# A minibinder against a carboxymuconolactone decarboxylase-like protein

The binder covered a surface of helices and adjoining loops, where exposed backbone and charged side chains lay beside nonpolar patches. This surface belongs to a carboxymuconolactone decarboxylase-like domain-containing protein from Herpotrichiellaceae. Nothing was tested at the bench: all structures and effects on binding are computed predictions.

Target sequence: MSSRLGLIDPASLSVEQKEAYDIMDGYTTQRYGESPTIKREDGCLLGPFGVQLHLPGIAQHFVGIGKTLLAVPGLSARAREVAINVVGAHTKAAYEHAAHARAALTLGFSKAQLDEIESGVCPADLGDDEKVAFDVATELLERPGPLREDVWQRAVGVLGNSGAMVLVQYIGWYRYIATILNGFDVQVPESR

Starting binder, 64 residues: SELEELKAEARKLIKAAAKKRRESSEDLDEVDEAYDALMYVVENGTPAFPSDLKVLRDLIKKYR

The two are predicted to dock like this:
Amino acid sequence: MSSRLGLIDPASLSVEQKEAYDIMDGYTTQRYGESPTIKREDGCLLGPFGVQLHLPGIAQHFVGIGKTLLAVPGLSARAREVAINVVGAHTKAAYEHAAHARAALTLGFSKAQLDEIESGVCPADLGDDEKVAFDVATELLERPGPLREDVWQRAVGVLGNSGAMVLVQYIGWYRYIATILNGFDVQVPESR
Amino acid sequence: SELEELKAEARKLIKAAAKKRRESSEDLDEVDEAYDALMYVVENGTPAFPSDLKVLRDLIKKYR
């Protein structure tokens, strides 16, 4: 069983599920290619995409948010993945945390840097934008209430308004994704 | 531009990895690693930043 909801067989889709499936399959294929952690050999969508198929009307909006955030300038892929890995360390949604630890290694972070992020320590040798990503994500996850003014001013100063906007959006977005993964106990697919 | 040339080269490597995956019955870990890493950076990178562009150059060198 891949989650509390179970996987939906692509051979048995309702009209609405077929529309959602095609949206998410098209998106994930373009963005990730053929990946067995996203789509199983039998065509079952995995991870958050498998979850959203149980609520098919959300699929276009779910994909749309991901597309929009990726298109906004001002935040490097490295800074983005620092923030996402901070979210992963805090939320413990194994599916996303494993995927984004791999993404960070692909982007050139060392295992030691990832271990520091996992333990809540900002690696000393990150770039300024990457350190801002760490600090903003950590504060929003650990401290209730508004982001402190000095942290906000630093984020805008380093990233600009567009970068600071998309950083905050990514933190909330990956917290949303972690919530649905944890709420429905989405399993990590077998590695192969 | 350099970015578009690097993406084109990376896409050739992606295509070669996909072909190897389809044709081989054994030991695909390194092929799967190359496919996944190159796909991620090509389709999800923000190479307006020097650090992200360097990542793409390094991956192409590693998997060429």

The binder met the target mainly through its second helix, the following loop and its third helix. Each variant was built on and compared with the reference, the best design up to that point, which was initially the starting binder. Substitutions are always in the binder.

## Variant 1

This variant had tryptophan in place of both Tyr35 and Asp52, and isoleucine in place of Thr46. Tyr35 had packed against the target's Gly33 and Glu34, hydrogen-bonding to the latter's backbone. Asp52 had rested on target Ser76 and Ala77, bonding to the backbone of Ala77 and Arg78, while Thr46 had no stable contact.

The variant underperformed badly in silico and could not be placed reliably. Losing the aspartate's hydrogen bonds may have mattered, but its effect was not isolated.

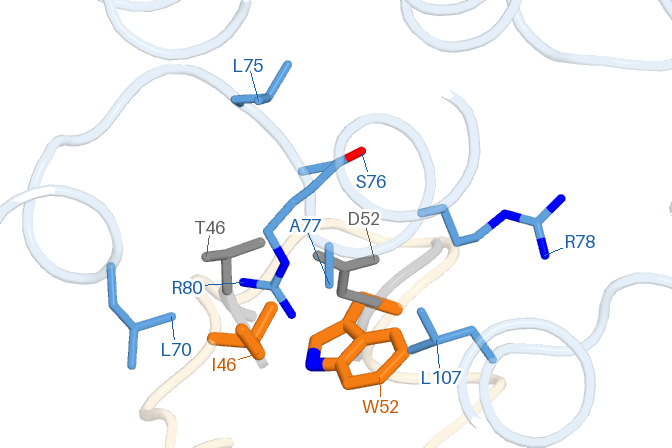
Trp52 and Ile46 overlaid on the earlier pose near target Ser76, Ala77 and Arg78, with old side chains gray, new ones orange and target residues blue. Here and below, any dashes link polar atoms that lie close in one sampled model; the text counts only contacts that most of the models share.

## Variant 2

Serine was put in place of Ala48, a loop residue with no steady hold on the target. Predicted affinity decreased sharply, and no convincing pose emerged. The contacts offer no explanation.

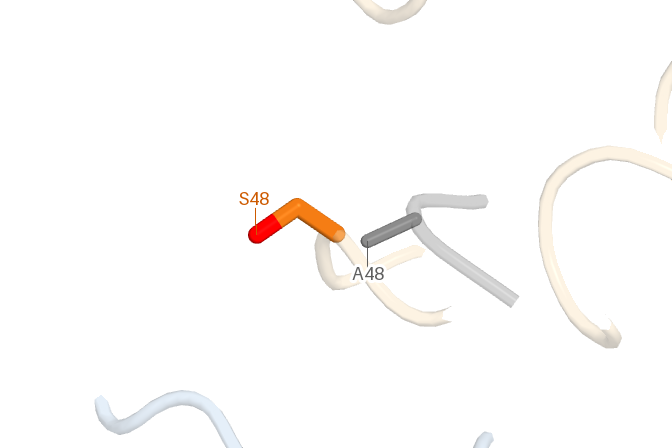
Serine in place of Ala48, with no target residue near enough to draw.

## Variant 3

Here tryptophan stood in place of Val55, which had packed from the third helix against the target's Leu107. The substitution was predicted to be strongly deleterious, and the binder's position became uncertain. An indole was probably too large for the space.

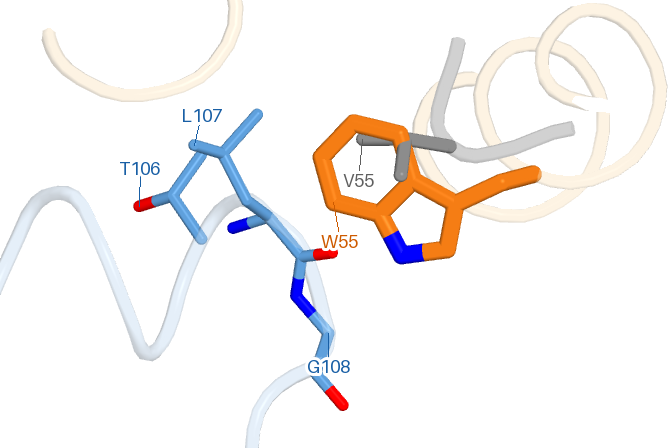
Trp55 overlaid on the earlier pose beside target Thr106, Leu107 and Gly108.

## Variant 4

The same contact with target Leu107 was probed with threonine in place of Val55. This was predicted to be neutral, and the reference stayed. Threonine still touched Leu107, although binder Tyr35 lost its packing on target Glu34, as did binder Asp52 on Ser76 and Ala77. Threonine shares valine's branched shape, suggesting that size mattered more here than strict hydrophobicity.

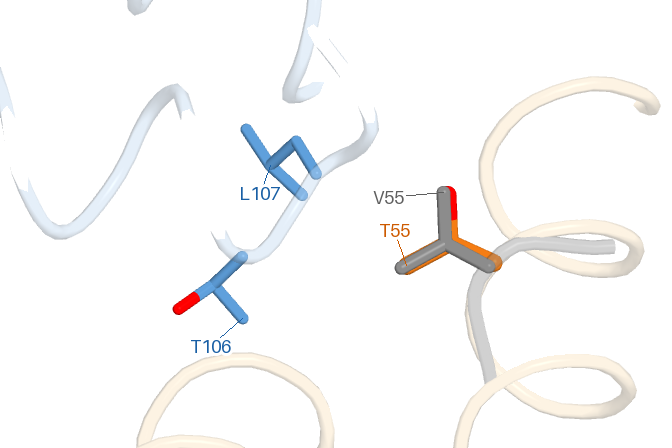
Threonine in place of Val55 beside target Thr106 and Leu107.

## Variant 5

Phenylalanine went in place of Tyr35, glutamate in place of Asp36, and tryptophan in place of Phe49. Tyr35 had held the target's Gly33 and Glu34, Asp36 had only grazed Glu34, and Phe49 had lain across Gly74, Leu75 and Ser76.

Predicted affinity fell steeply, with no dependable pose. The missing tyrosine hydroxyl and the enlarged ring at 49 were both plausible causes.

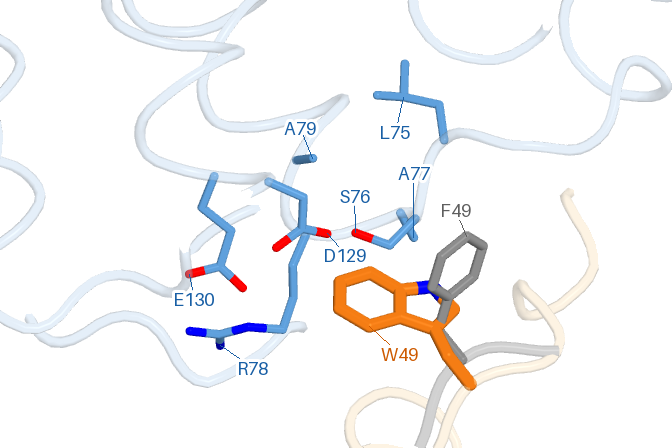
Trp49 overlaid on the earlier pose near target Leu75, Ser76 and Arg78.

## Variant 6

This variant combined glutamate in place of Tyr35, leucine in place of Glu43, and valine in place of Thr46. Tyr35 had contacted the target's Gly33 and Glu34, Glu43 had leaned on Arg31, and Thr46 had no regular partner.

It underperformed by a wide margin in silico, and its placement was unresolved. A carboxylate at 35 might have repelled target Glu34, though the other substitutions could also be responsible.

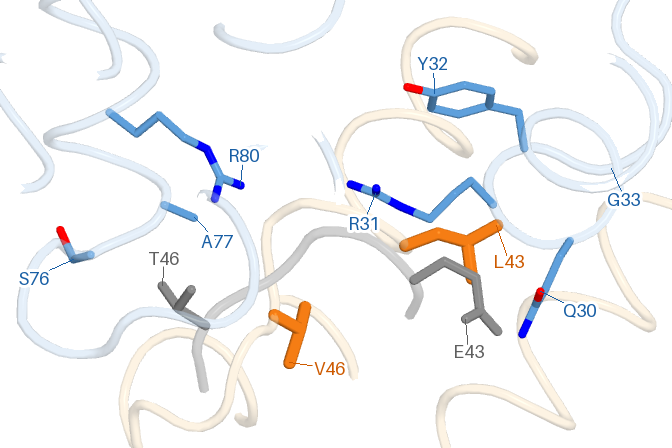
Leu43 and Val46 with target Gln30, Arg31 and Arg80.

## Variant 7

Phenylalanine in place of Tyr35 was joined by serine in place of Asn44 and isoleucine in place of Val55. Tyr35 had bonded to the target's Glu34 backbone, and Val55 had touched Leu107. Asn44 had packed on target Arg31 and bonded to its side chain and backbone, while its own backbone bonded to Arg80.

The set was predicted to be highly deleterious and gave no trustworthy pose. Modest changes at several contacts may have added up.

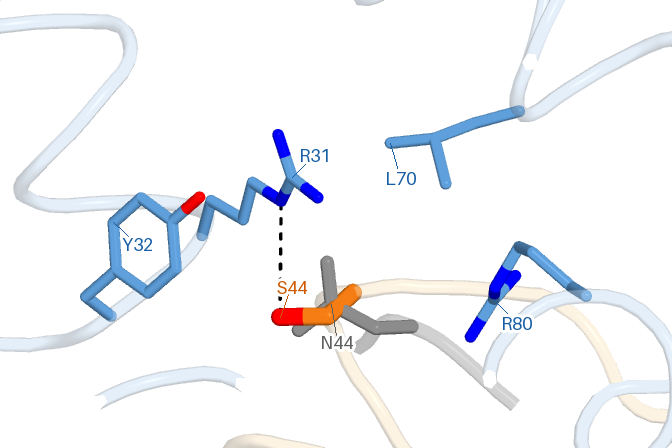
Serine in place of Asn44 near target Arg31, Tyr32 and Arg80.

## Variant 8

The binder received arginine in place of Tyr35, threonine in place of Glu43, and asparagine in place of Val55. The old residues had met the target at Gly33 and Glu34, at Arg31, and at Leu107, respectively.

Predicted affinity decreased greatly, and the complex could not be modelled with confidence. Asparagine may be a poor partner for leucine, but Tyr35 was also gone, so the cause remained open.

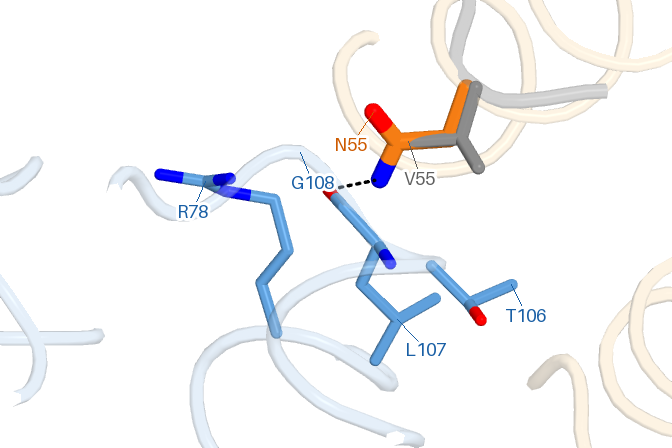
Asparagine in place of Val55 near target Arg78, Thr106 and Leu107.

## Variant 9

Asparagine was introduced in place of Glu43, which had packed on the target's Arg31 without a hydrogen bond. The variant outperformed the reference in silico and replaced it.

Asn43 kept that packing and bonded to the backbone of target Gln30. Binder Thr46 now reached Leu75, while binder Tyr35 lost its packing on Glu34 and binder Asp52 its bond to Arg78. An amide can donate a hydrogen bond to a backbone carbonyl, as a carboxylate cannot, which probably explained the gain.

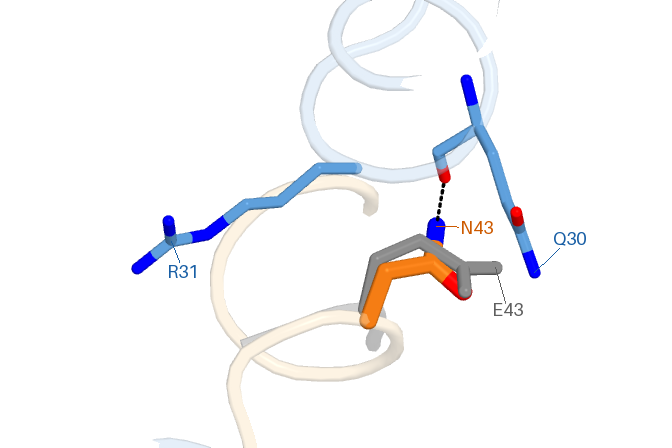
Asparagine in place of Glu43 beside target Gln30 and Arg31.

## Variant 10

With Asn43 retained, proline was put in place of Gly45, a loop residue lacking any steady target contact. The substitution was predicted to be beneficial and was carried forward.

Pro45 packed against the target's Leu70 and Ala71. Binder Tyr40 and Asn43 gained hydrogen bonds involving target Arg31, whereas binder Asn44 lost its bonds to that residue and Tyr40 its bond to Arg80. The small ring likely helped by supplying nonpolar surface that glycine lacked.

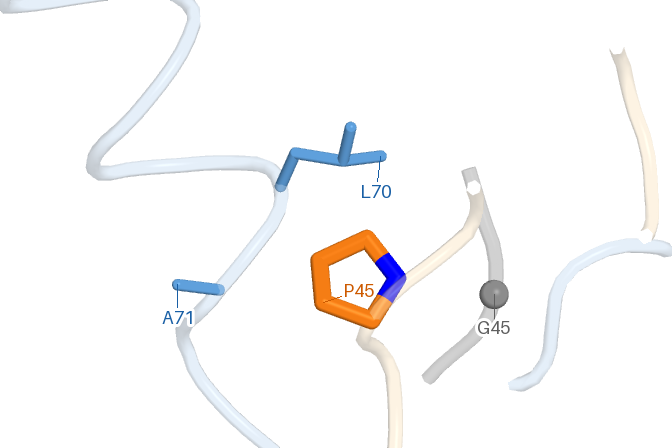
Proline in place of Gly45 beside target Leu70 and Ala71, with the old binder overlaid on the new pose.

## Variant 11

This variant carried asparagine in place of Met39, valine in place of Tyr40, and threonine in place of Asp52. Met39 had packed on the target's Tyr32. Tyr40 had touched Arg31, Tyr32, Ala103 and Leu107, bonding to Glu81 and, through its backbone, to Arg31. Asp52 had met Ser76 and the Ala77 backbone.

The combination was predicted to be severely deleterious, with no credible pose. Valine could hardly span the tyrosine's site, making it a likely but unproven culprit.

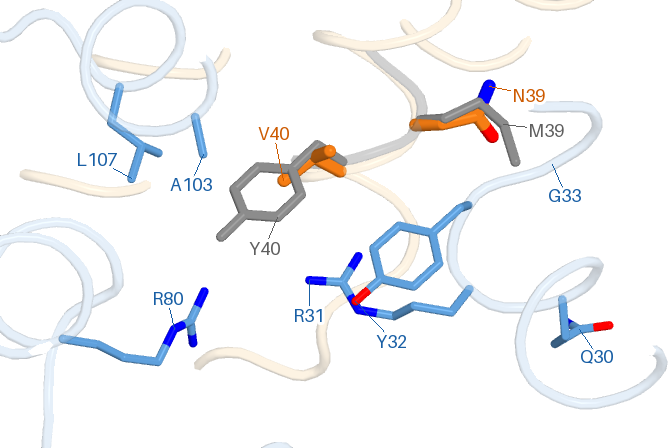
Val40 and Asn39 overlaid on the earlier pose near target Arg31, Tyr32, Ala103 and Leu107.

## Variant 12

Tyrosine was tried in place of Pro45, which had sat against the target's Leu70 and Ala71. In silico, the variant underperformed heavily and found no well-defined position. A large aromatic ring presumably did not fit there.

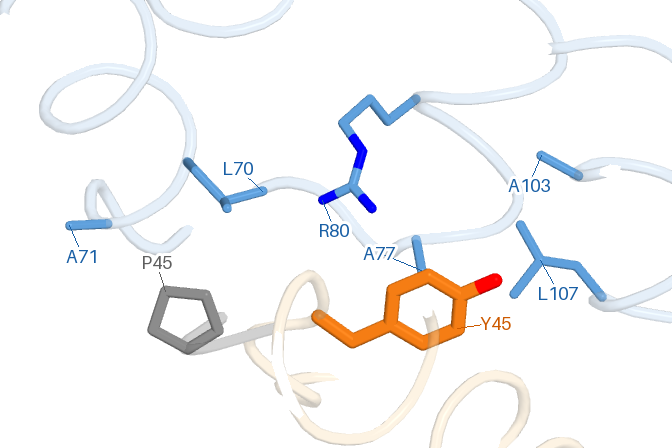
Tyr45 overlaid on the earlier pose near target Leu70, Ala71 and Leu107.

## Variant 13

Glutamine went in place of Glu9, isoleucine in place of Pro45, and glutamate in place of Pro47. Glu9, in the first helix, had no steady contact. Pro45 had packed on the target's Leu70 and Ala71, and Pro47 had merely brushed Pro73.

Predicted affinity increased greatly, and this became the reference. Ile45 packed on target Leu107, while Glu47 packed on Pro73 and bonded to the Gly74 backbone. Gln9 stayed off the interface. Binder Thr46 picked up Leu70 and binder Asn44 regained bonds to Arg31 and Arg80, though binder Tyr40 lost its backbone bond to Arg31. The loop probably fitted better with an aliphatic group against leucine and a polar group against backbone, but no substitution could be credited alone.

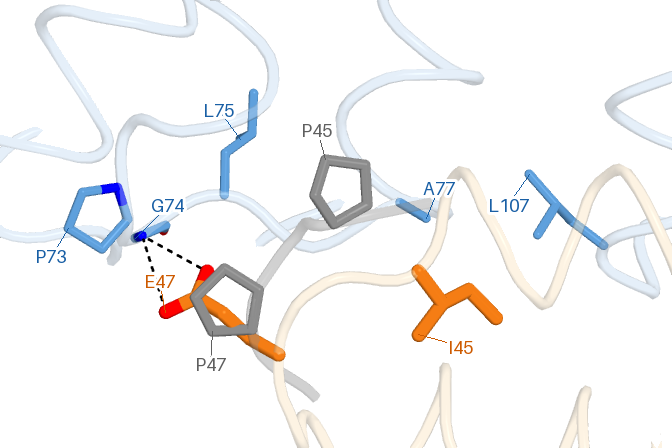
Ile45 and Glu47 with target Pro73, Gly74 and Leu107, with the old binder overlaid on the new pose.

## Variant 14

Serine in place of Tyr35 came with glutamine in place of Asn44 and aspartate in place of Val55. Tyr35 had engaged the target's Gly33 and Glu34, Asn44 had bonded to Arg31 and Arg80, and Val55 had packed on Arg78 and Leu107.

These were together predicted to be very deleterious, and the pose was unreliable. Removing a ring and putting charge against leucine could each have contributed.

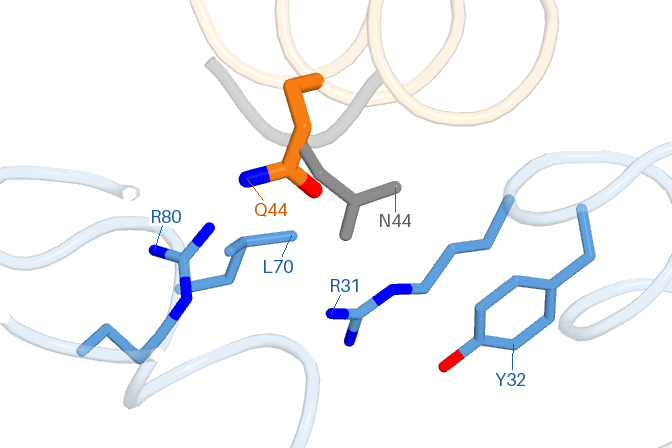
Glutamine in place of Asn44 near target Arg31, Tyr32 and Arg80.

## Variant 15

This variant had lysine in place of Arg21, glutamate in place of Ile45, and isoleucine in place of Phe49. Arg21 had lain near the target's like-charged Arg192, Ile45 had packed on Leu107, and Phe49 had covered Gly74 through Ser76.

Predicted affinity dropped markedly. Lys21 had no stable partner, Glu45 only skimmed target Ala77 and Leu107, and Ile49 kept just Ser76. Binder Thr46 gained a bond to the Leu70 backbone, but the lost nonpolar packing seemed to outweigh it.

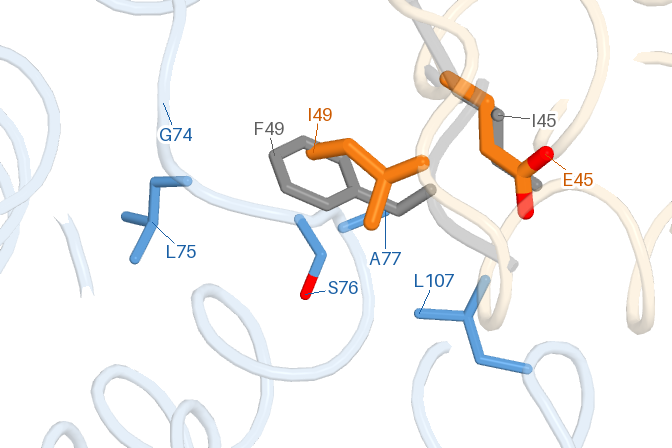
Ile49 and Glu45 near target Gly74, Leu75, Ser76 and Leu107.

## Variant 16

Glutamate was put in place of Met39, leucine in place of Glu47, and tryptophan in place of Phe49. The old residues had contacted the target's Tyr32, Pro73 and Gly74, and Gly74 through Ser76, respectively.

The variant greatly underperformed in silico. Trp49 preserved the ring's contacts, but Leu47 kept only target Pro73, and Glu39 left Tyr32 and scarcely reached Gly33. Binder Tyr35 lost its hold and binder Asn43 its bond to Arg31, although Thr46 bonded to the target's Leu70 backbone. A loosened second helix and the missing Gly74 bond were plausible reasons.

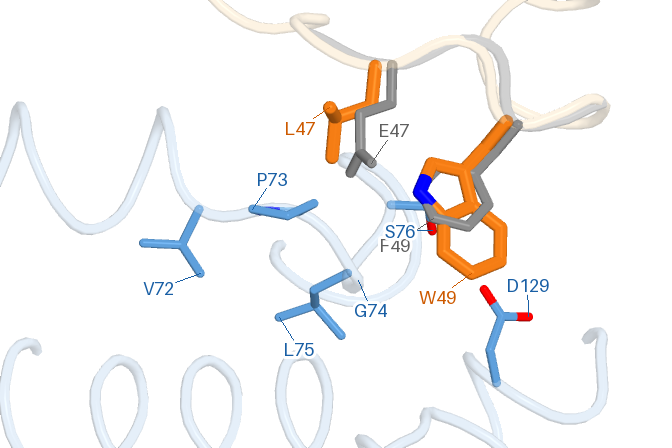
Trp49 and Leu47 along target Pro73, Gly74, Leu75 and Ser76.

## Variant 17

Glycine stood in place of Ala48, which still had no steady target contact. Predicted affinity was essentially unchanged, and the reference was kept. Gly48 made no lasting contact either, so the methyl group seemed dispensable, leaving the earlier serine result unexplained.

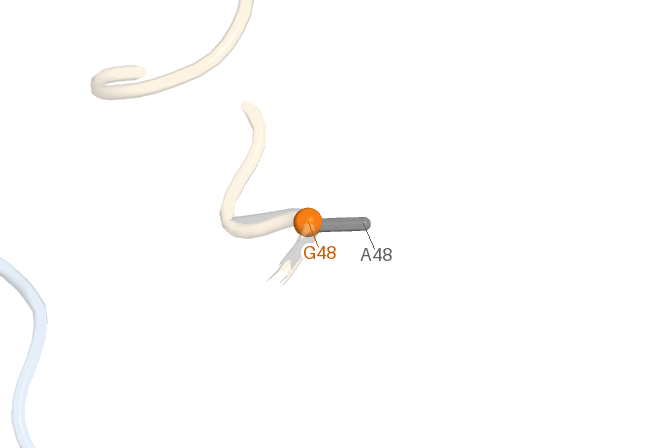
Glycine in place of Ala48, with no target residue close enough to show.

## Variant 18

Serine was tried alone in place of Asn44, which had packed on the target's Arg31 and bonded to Arg31 and Arg80. The substitution was predicted to be neutral and was not adopted. Ser44 kept those hydrogen bonds but lost the packing, and binder Ile45 slipped off target Leu107. A small polar residue apparently sufficed, at least in this background.

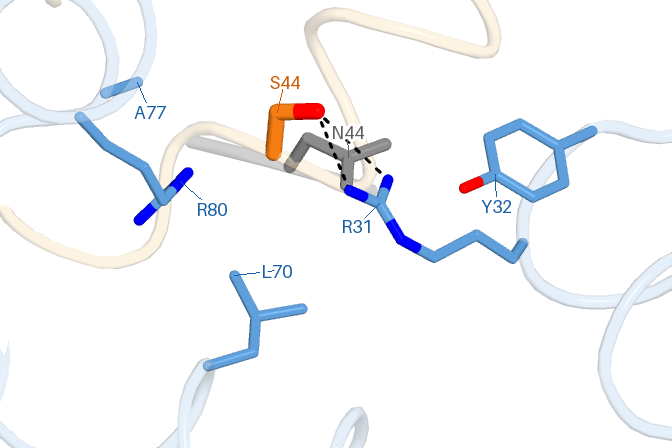
Serine in place of Asn44 beside target Arg31 and Arg80.

## What the target wants from a binder

Variant 13 was the best design overall, with a confidently modelled interface and far higher predicted affinity than the start. It carried the substitutions Gln9, Asn43, Ile45 and Glu47.

Final binder: SELEELKAQARKLIKAAAKKRRESSEDLDEVDEAYDALMYVVNNITEAFPSDLKVLRDLIKKYR

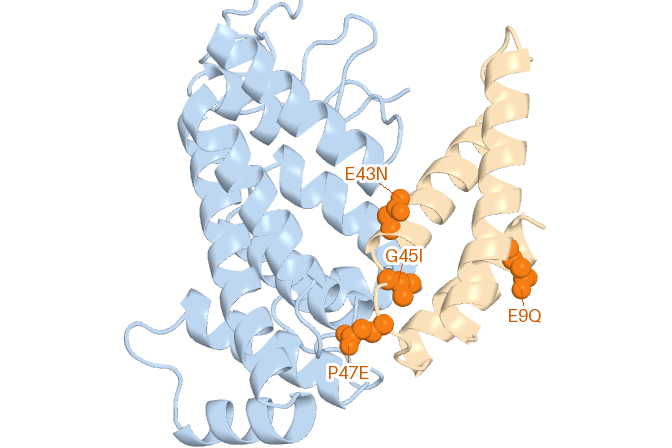
The final complex, with the target pale blue, the binder pale orange and the side chains that differ from the start as orange spheres.

On the binder's second helix, the predictions favored asparagine at 43, facing the target's Gln30 and Arg31 backbone, and a small polar residue at 44 for Arg31. They also supported keeping binder Tyr35 against target Gly33 and Glu34, Met39 against Tyr32, and Tyr40 between Tyr32, Ala103 and Leu107, with its bond to Glu81. These residues were only changed in combinations, so their individual importance is inferred. Binder Asp32 formed a salt bridge with target Arg192 but was never varied.

In the binder's loop and third helix, the favored arrangement had a medium-sized nonpolar residue at 45 and a small branched one at 55, both against target Leu107. It included an aromatic ring at 49 over the target's Gly74 to Ser76, and carboxylates at 47 and 52 bonding to exposed backbone, although those preferences also came from combined substitutions.

The predictions argued most directly against tyrosine at 45, tryptophan at 55 and, for reasons unknown, serine at 48. More tentatively, they discouraged replacing Tyr35 or putting charge on the binder's nonpolar contacts at 39, 45 and 55.